# Mutating a nanobody against a Parabacteroides DUF4248 protein

The target was a DUF4248 domain-containing protein from Parabacteroides, and the sequence used may be just one domain of it.

Target sequence: MKPTTYSMKELSAMYFPHSSIRSAGVQLKRWFVYNKPLMQALTDAGYYNGQKILTPKQVTLVFDYLGEP

Starting nanobody (VHH): DVQLVESGGGLVHPGGSLRLSCAASGRTDGLVVMGWFRQAPGKDREFVAAINLLTGRTYYADSVQGRFTISRDNDKNSVYLQMNSLKPEDTAVYYCAAALSAKNVRSVSAYEYWGRGTQVTVSS

Computed backbone of the complex, before any changes:
Amino acid sequence: MKPTTYSMKELSAMYFPHSSIRSAGVQLKRWFVYNKPLMQALTDAGYYNGQKILTPKQVTLVFDYLGEP
Amino acid sequence: DVQLVESGGGLVHPGGSLRLSCAASGRTDGLVVMGWFRQAPGKDREFVAAINLLTGRTYYADSVQGRFTISRDNDKNSVYLQMNSLKPEDTAVYYCAAALSAKNVRSVSAYEYWGRGTQVTVSS
């Protein structure tokens, strides 16, 4: 898979396509908070609270842990 | 800390059906995959089916494809295994399992949490 950036909004909509934009964002952030191995991996890759656009490495980590949407 | 409790096992004749349930409780918010493994006497624990709790993607062992259906109810933190057209070789203890990652869902080593198991016996 080629390295790709995605915004948090884009990722949220990809995982929760039947939710409102606000609800999808809340749901994705809950998974980041409660999945400690994922959050540790993201943090090690430079993720910070409030980040709007994820790096290709961070996107790969999200897909590896949560599955591709 | 996650606890998994299986139910729905029993005795059934060949060709019959059973529906297994697995309820997850405790700190379930981070779980990504739930699935089923089985172990017959004298054999290794083998993969049966799994479902990704976020995406809904399902995975099946070749031996059960088309006969078993895994489904989820996220509101109840539960997964179900509908087992149709049961055969004597399906006889085993069925274990519910849960994982924090969608990697290697067919491998026993991918799963952090396990239930105690429920016996399924298919016999004349």

The site on the target comprised Y15, W31, Y34, P37, D64, Y65 and L66 in helices, and F16, N35, G67, E68 and P69 in loops. Numbering here is sequential along each chain and follows no antibody scheme. All structures and effects on binding were computed rather than measured, and may be mistaken. Each step mutated the baseline, meaning the best design up to that point.

## Step 1. L31→V + A102→G

Within the binder, L31→V + A102→G greatly decreased predicted affinity for the target. In CDR1, L31 had only grazed target W31, while A102 in CDR3 had made a main-chain hydrogen bond with the backbone of target Y65. The variant could not be placed reliably, so there were no new contacts to inspect and no way to divide the blame. The starting design remained the baseline.

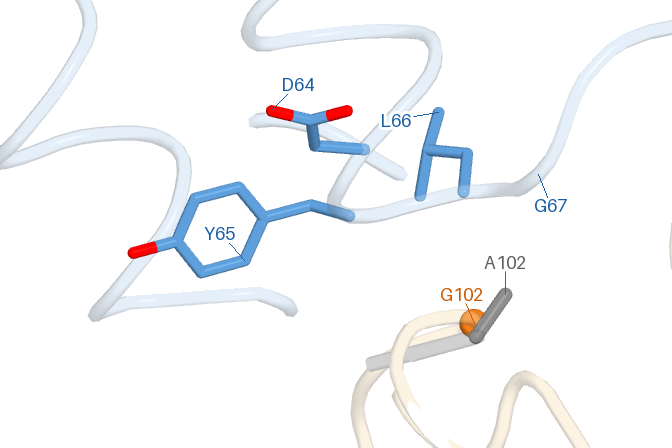
A102→G near target D64, Y65, L66 and G67, with the old side chain gray, the new one orange and target residues blue. The close-ups each come from a single predicted structure, whose polar contacts are dashed; the text counts only contacts that most of the models share.

## Step 2. N52→R

The N52→R variant was predicted to bind less avidly than the baseline and was dropped. N52 in CDR2 had hydrogen-bonded to the backbone of target L66; arginine instead lay against G67 and bonded to the E68 backbone. CDR3 gained hydrogen bonds to target D64, while binder D29 lost its salt bridge to target R30. The longer side chain may have shifted the whole nanobody into a poorer fit.

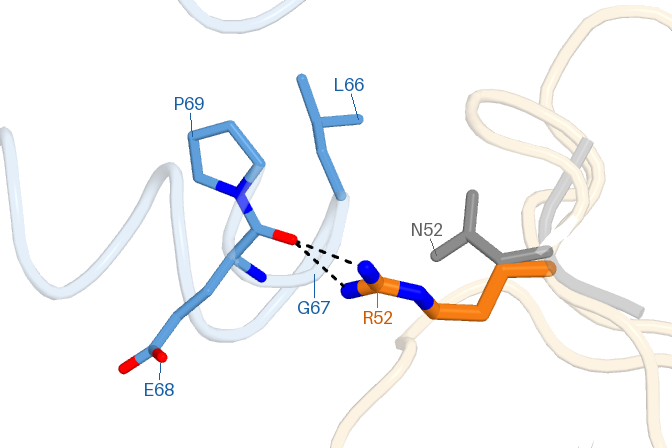
N52→R beside target L66, G67, E68 and P69.

## Step 3. K103→R

The predicted consequence of K103→R was roughly preserved binding. Like the lysine, this CDR3 arginine rested against target D64, and it added a salt bridge there. Binder R27 also came to touch target Y34. The ion pair brought no evident benefit, perhaps because pairing charges costs them some of their hydration. The baseline kept K103.

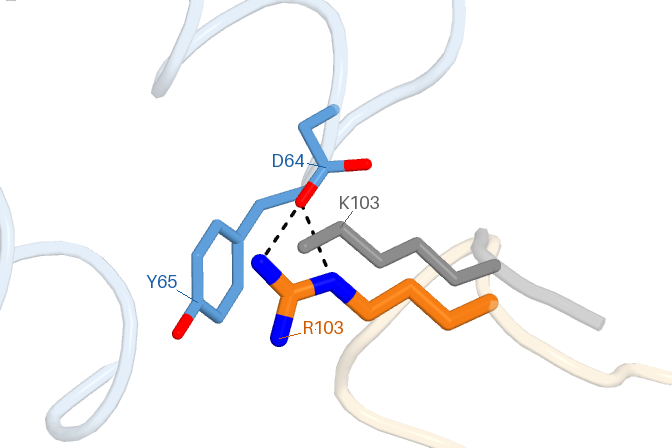
K103→R with target D64 and Y65.

## Step 4. K103→S + A110→G

With K103→S + A110→G in place, the target was predicted to be engaged better than by the baseline. Where lysine had leaned on target D64, serine made a backbone-to-backbone hydrogen bond with it. Binder L54 gained contact with target F16, although the salt bridge from binder D29 to target R30 disappeared.

A smaller side chain may have let the CDR3 main chain approach more closely. Position 110 had no persistent target contact before or after, but glycine could have altered the loop's shape, so neither mutation could take sole credit. Both were carried forward.

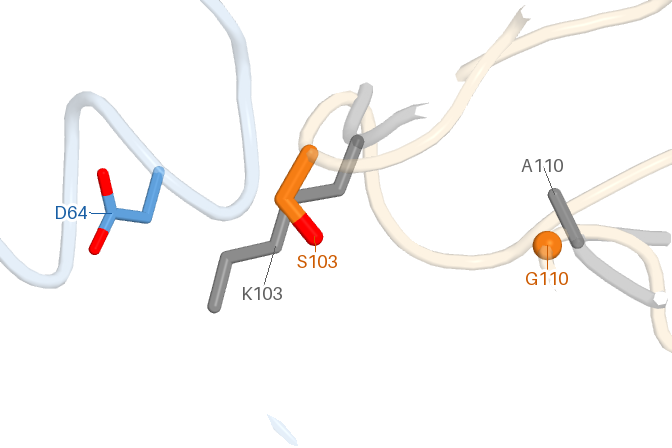
K103→S + A110→G, shown with target D64.

## Step 5. D29→E + S101→D

The D29→E + S101→D change sharply lowered the binder's computed affinity and was discarded. D29 in CDR1 had sat against target Y34, and S101 in CDR3 against target Y65; afterwards no dependable binding geometry emerged. A new carboxylate near target D64 might have been repelled, or the longer acid might have fitted poorly beside Y34, but this step could not distinguish the two.

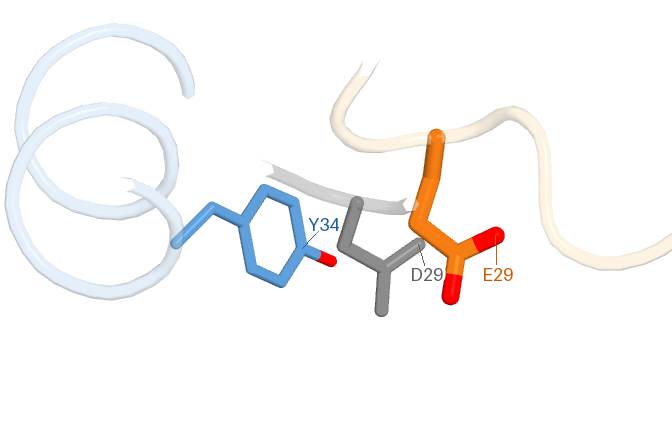
D29→E next to target Y34.

## Step 6. L54→N

The L54→N variant was expected to bind far less avidly than the baseline. L54 in CDR2 had nestled among target Y15, F16, W31 and L66, and with asparagine there the nanobody found no convincing position. The two side chains are similar in size, which pointed to polarity as the cause: an amide in this hydrophobic patch would give up water and find little to bond with. Leucine stayed.

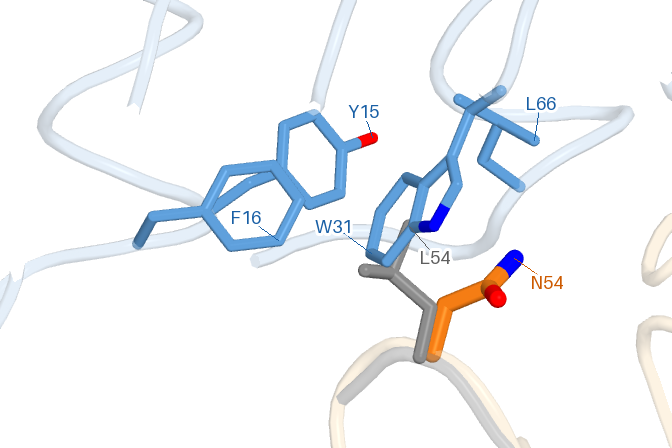
L54→N among target Y15, F16, W31 and L66.

## Step 7. A102→G

The modelled consequence of A102→G alone was weakened binding, so alanine was retained. Glycine kept the backbone hydrogen bond with target Y65, and binder S101 even gained one to the backbone of target D64, so the contacts did not explain the loss. Glycine may have made CDR3 more flexible and costlier to order. The drop was milder than in step 1, hinting that L31→V had contributed there, although the baselines differed.

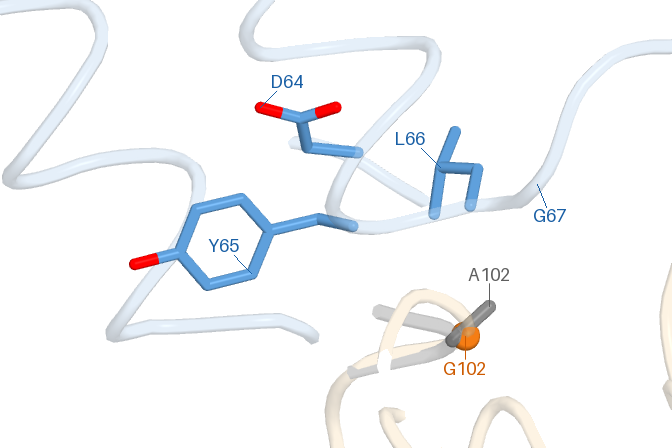
A102→G alongside target D64, Y65, L66 and G67.

## Step 8. D29→L

With D29→L in place, the modelled nanobody engaged the target better than the baseline did. Aspartate had touched target Y34; leucine lay against both Y34 and R30, and the backbone of binder L31 gained a hydrogen bond to target W31. The aspartate's salt bridge had already gone in step 4, so its charge was probably contributing little, whereas leucine could cover the tyrosine ring and the aliphatic stem of the arginine. L29 joined the baseline.

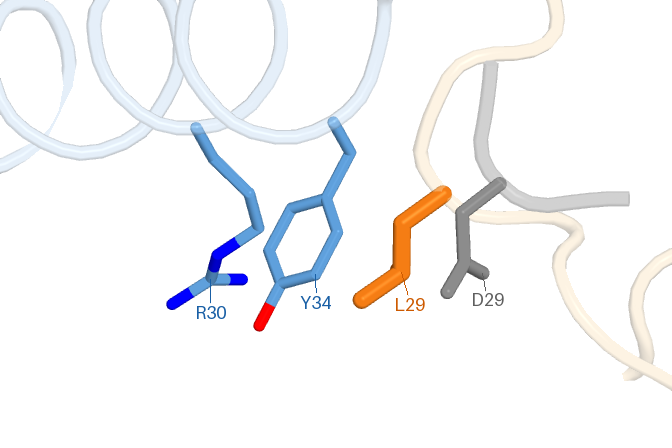
D29→L beside target R30 and Y34.

## Step 9. G30→H

Within CDR1, G30→H greatly reduced predicted affinity and was not kept. The glycine backbone had hydrogen-bonded to target N35. Histidine instead rested on target Y34 and bonded to its backbone, while binder L31 lost its bond to target W31 and binder L100 came away from target P37. Making room for a side chain here apparently disturbed both CDR1 and CDR3.

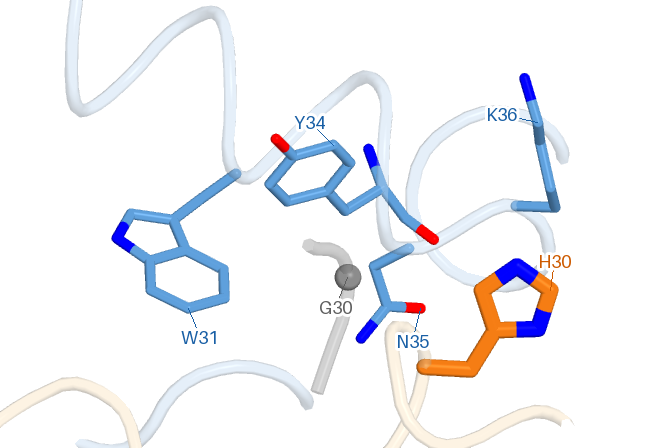
G30→H with target W31, Y34, N35 and K36.

## Step 10. L29→F

The L29→F variant was predicted to hold the target less avidly than the baseline. Phenylalanine met target R30 and Y34 just as leucine had, so the contacts offered no explanation. Possibly the larger, flat ring adapted less well to that surface than a branched aliphatic chain. L29 was retained.

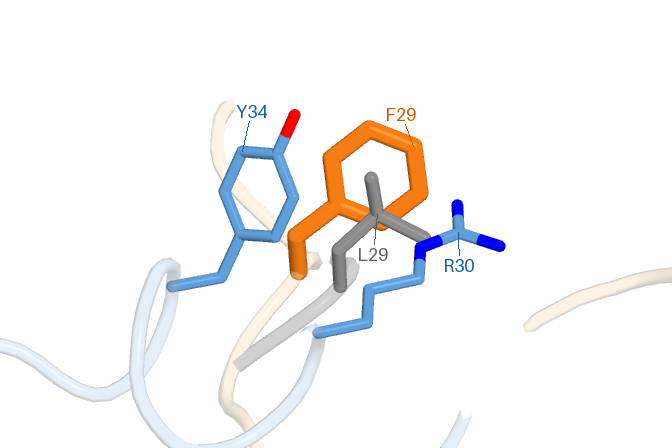
L29→F near target R30 and Y34.

## Step 11. V32→P

The computed consequence of V32→P was strengthened binding, and this became the baseline. Valine in CDR1 had contacted target L66, whereas proline sat against target W31. Binder L31 lost its hydrogen bond to that tryptophan, but in CDR3, A102 gained a backbone bond with target D64 and S103 settled against the same residue.

Proline rings often pack well on aromatic faces, and proline also restricts its own backbone. Either property could have helped seat the loops.

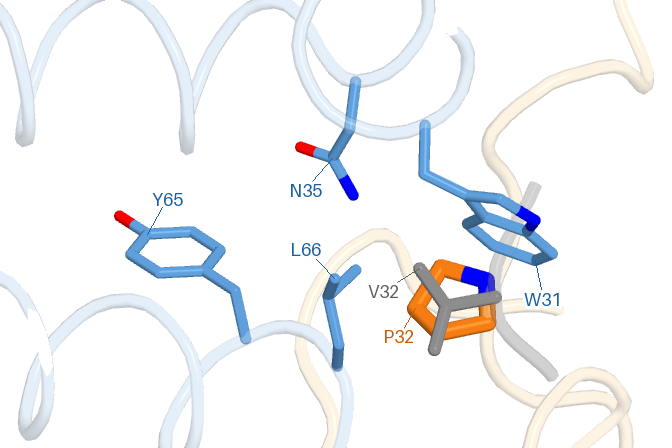
V32→P amid target W31, N35, Y65 and L66.

## Step 12. S101→D + S103→T

With S101→D + S103→T in place, predicted engagement was worse than for the baseline, so both serines stayed. D101 still touched target Y65 and T103 still touched target D64, but each position lost its hydrogen bond to the D64 backbone. Binder P32 also lost contact with target W31. Aspartate lacks serine's hydroxyl donor, and the branching of threonine can constrain the main chain, so either mutation could have been responsible.

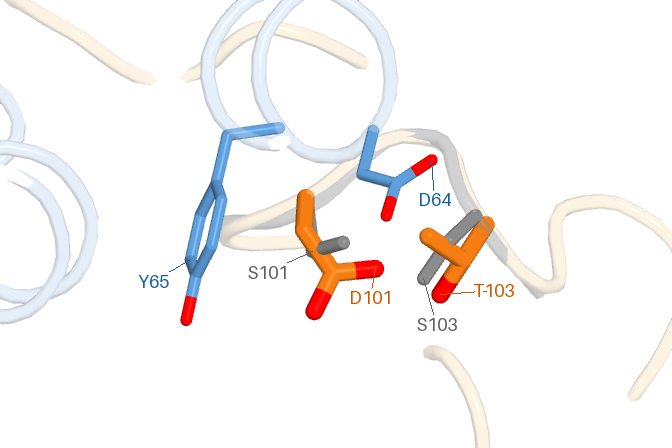
S101→D + S103→T beside target D64 and Y65.

## Step 13. P32→K

The P32→K change cut the binder's predicted affinity severely and was rejected. Proline had rested on target W31, and the lysine variant yielded no trustworthy complex. A long, charged side chain was probably hard to accommodate beside target W31 and L66, and the loop would also have lost the restraint of proline.

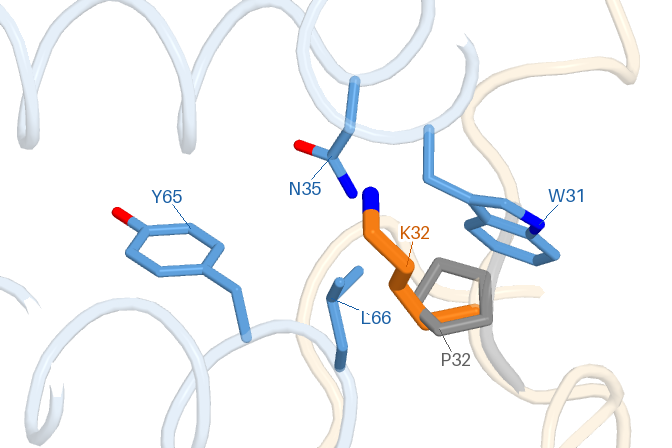
P32→K, overlaid on the earlier design's pose, with target W31, N35, Y65 and L66.

## Step 14. A102→F

The A102→F variant was expected to bind less avidly than the baseline. It kept the backbone bonds with target D64 and Y65, its ring reached target L66 and G67, and binder P32 also picked up L66. However, binder S101 lost its hydrogen bond to target D64, and S103 no longer packed against that residue. The added bulk seemed to come at the expense of the neighbouring serines' fit. Alanine stayed, having outperformed both a smaller and a larger residue.

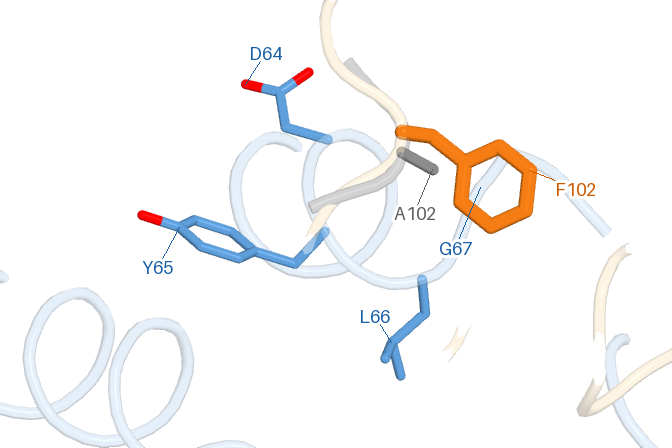
A102→F with target D64, Y65, L66 and G67.

## Step 15. P32→I

The predicted result of P32→I was weaker binding, and proline was kept. Isoleucine maintained contact with target W31 and added L66, so lost contacts were not the explanation. Since proline had also outperformed valine, its compact ring or restricted backbone probably mattered more than extra hydrophobic surface.

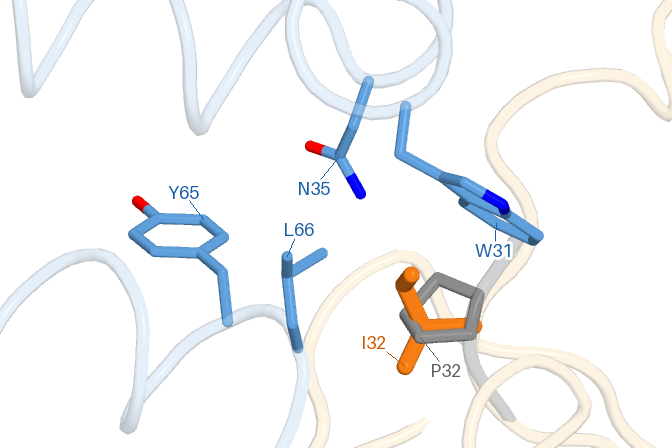
P32→I near target W31, N35, Y65 and L66.

## Step 16. P32→R + L54→F

With P32→R + L54→F in place, the target was predicted to be engaged far worse than by the baseline, and neither mutation was kept. P32 had contacted target W31, and L54 the patch formed by Y15, F16, W31 and L66; the variant had no reliable placement. Given the lysine result, arginine alone might have sufficed, which left the effect of phenylalanine at 54 unresolved.

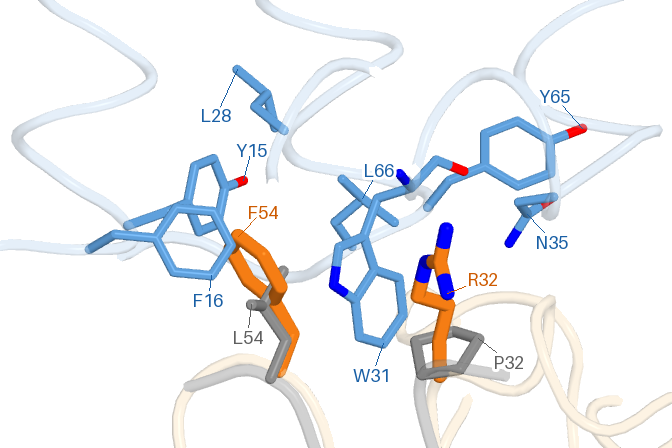
P32→R + L54→F, overlaid on the earlier design's pose, with target residues including Y15, F16, W31 and L66.

## Step 17. T55→I

Within CDR2, T55→I left predicted affinity essentially unaltered. Threonine had touched target Y15; isoleucine also reached G67 and P69, and binder R57 gained a hydrogen bond to the backbone of target E68. These additions brought no clear advantage, perhaps because they lay at the target sequence's C-terminal end, which may be mobile. The baseline kept T55.

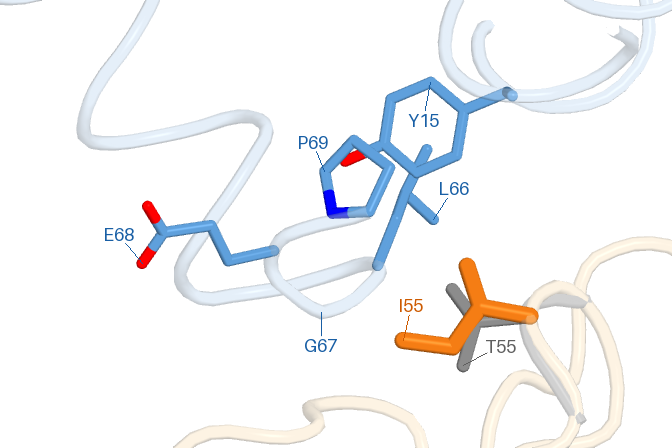
T55→I alongside target Y15, L66, G67, E68 and P69.

## Step 18. R57→K

The R57→K variant was predicted to bind about as well as the baseline. Neither residue made a lasting target contact from this CDR2 position, and the positive charge was conserved, so the interface presumably changed little. R57 stayed.

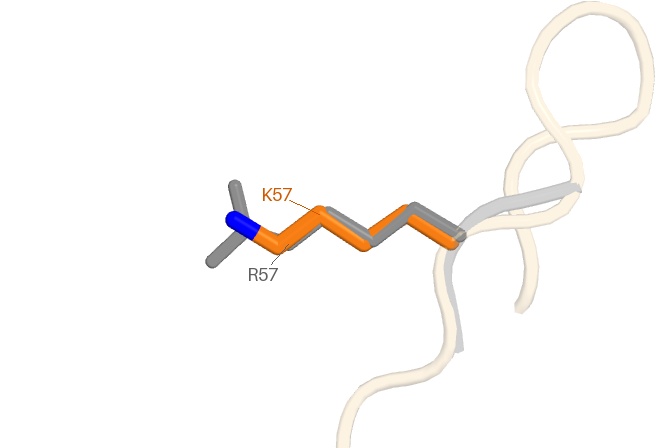
R57→K, with no target residue near enough to be drawn.

## The resulting design and the target's preferences

The best design overall came from step 11 and carried D29→L + V32→P + K103→S + A110→G. It was predicted to bind far better than the starting nanobody, and its interface was modelled with confidence.

Final sequence: DVQLVESGGGLVHPGGSLRLSCAASGRTLGLPVMGWFRQAPGKDREFVAAINLLTGRTYYADSVQGRFTISRDNDKNSVYLQMNSLKPEDTAVYYCAAALSASNVRSVSGYEYWGRGTQVTVSS

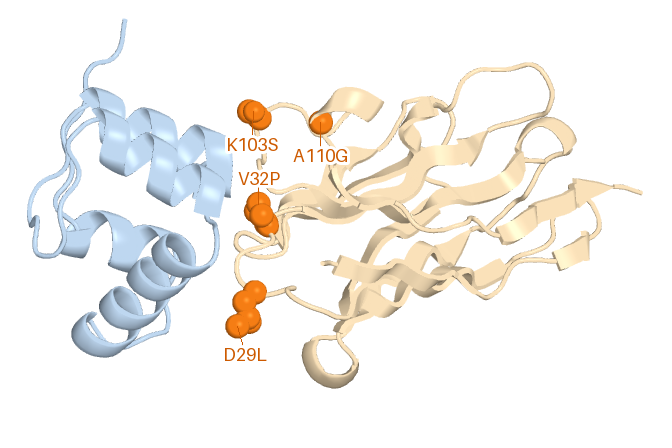
The whole final complex, with the target pale blue, the binder pale orange and side chains that differ from the start as orange spheres.

The predictions favored moderately sized nonpolar side chains against the target's aromatic residues: binder L54 in the patch of Y15, F16, W31 and L66, binder P32 on W31, and binder L29 on Y34. Binder position 55, beside target Y15, accepted either threonine or isoleucine.

They also favored close main-chain contact. The backbones of binder G30 and L100 bonded to target N35, with L100 resting on target P37, and binder N52 bonded to the backbone of target L66. The small CDR3 residues S101, A102 and S103 formed hydrogen bonds along the backbone of target D64 and Y65, although S103 was only ever introduced together with G110.

The predictions argued against a polar amide at binder position 54, positive charge at 32, aromatic bulk at 29, 30 or 102, arginine at 52 and glycine at 102. Aspartate at 101 was suspect, though never tested alone. Extra contacts repeatedly failed to improve predicted binding; what this surface appeared to reward was compact packing that left the backbone hydrogen bonds to N35, D64 and Y65 intact.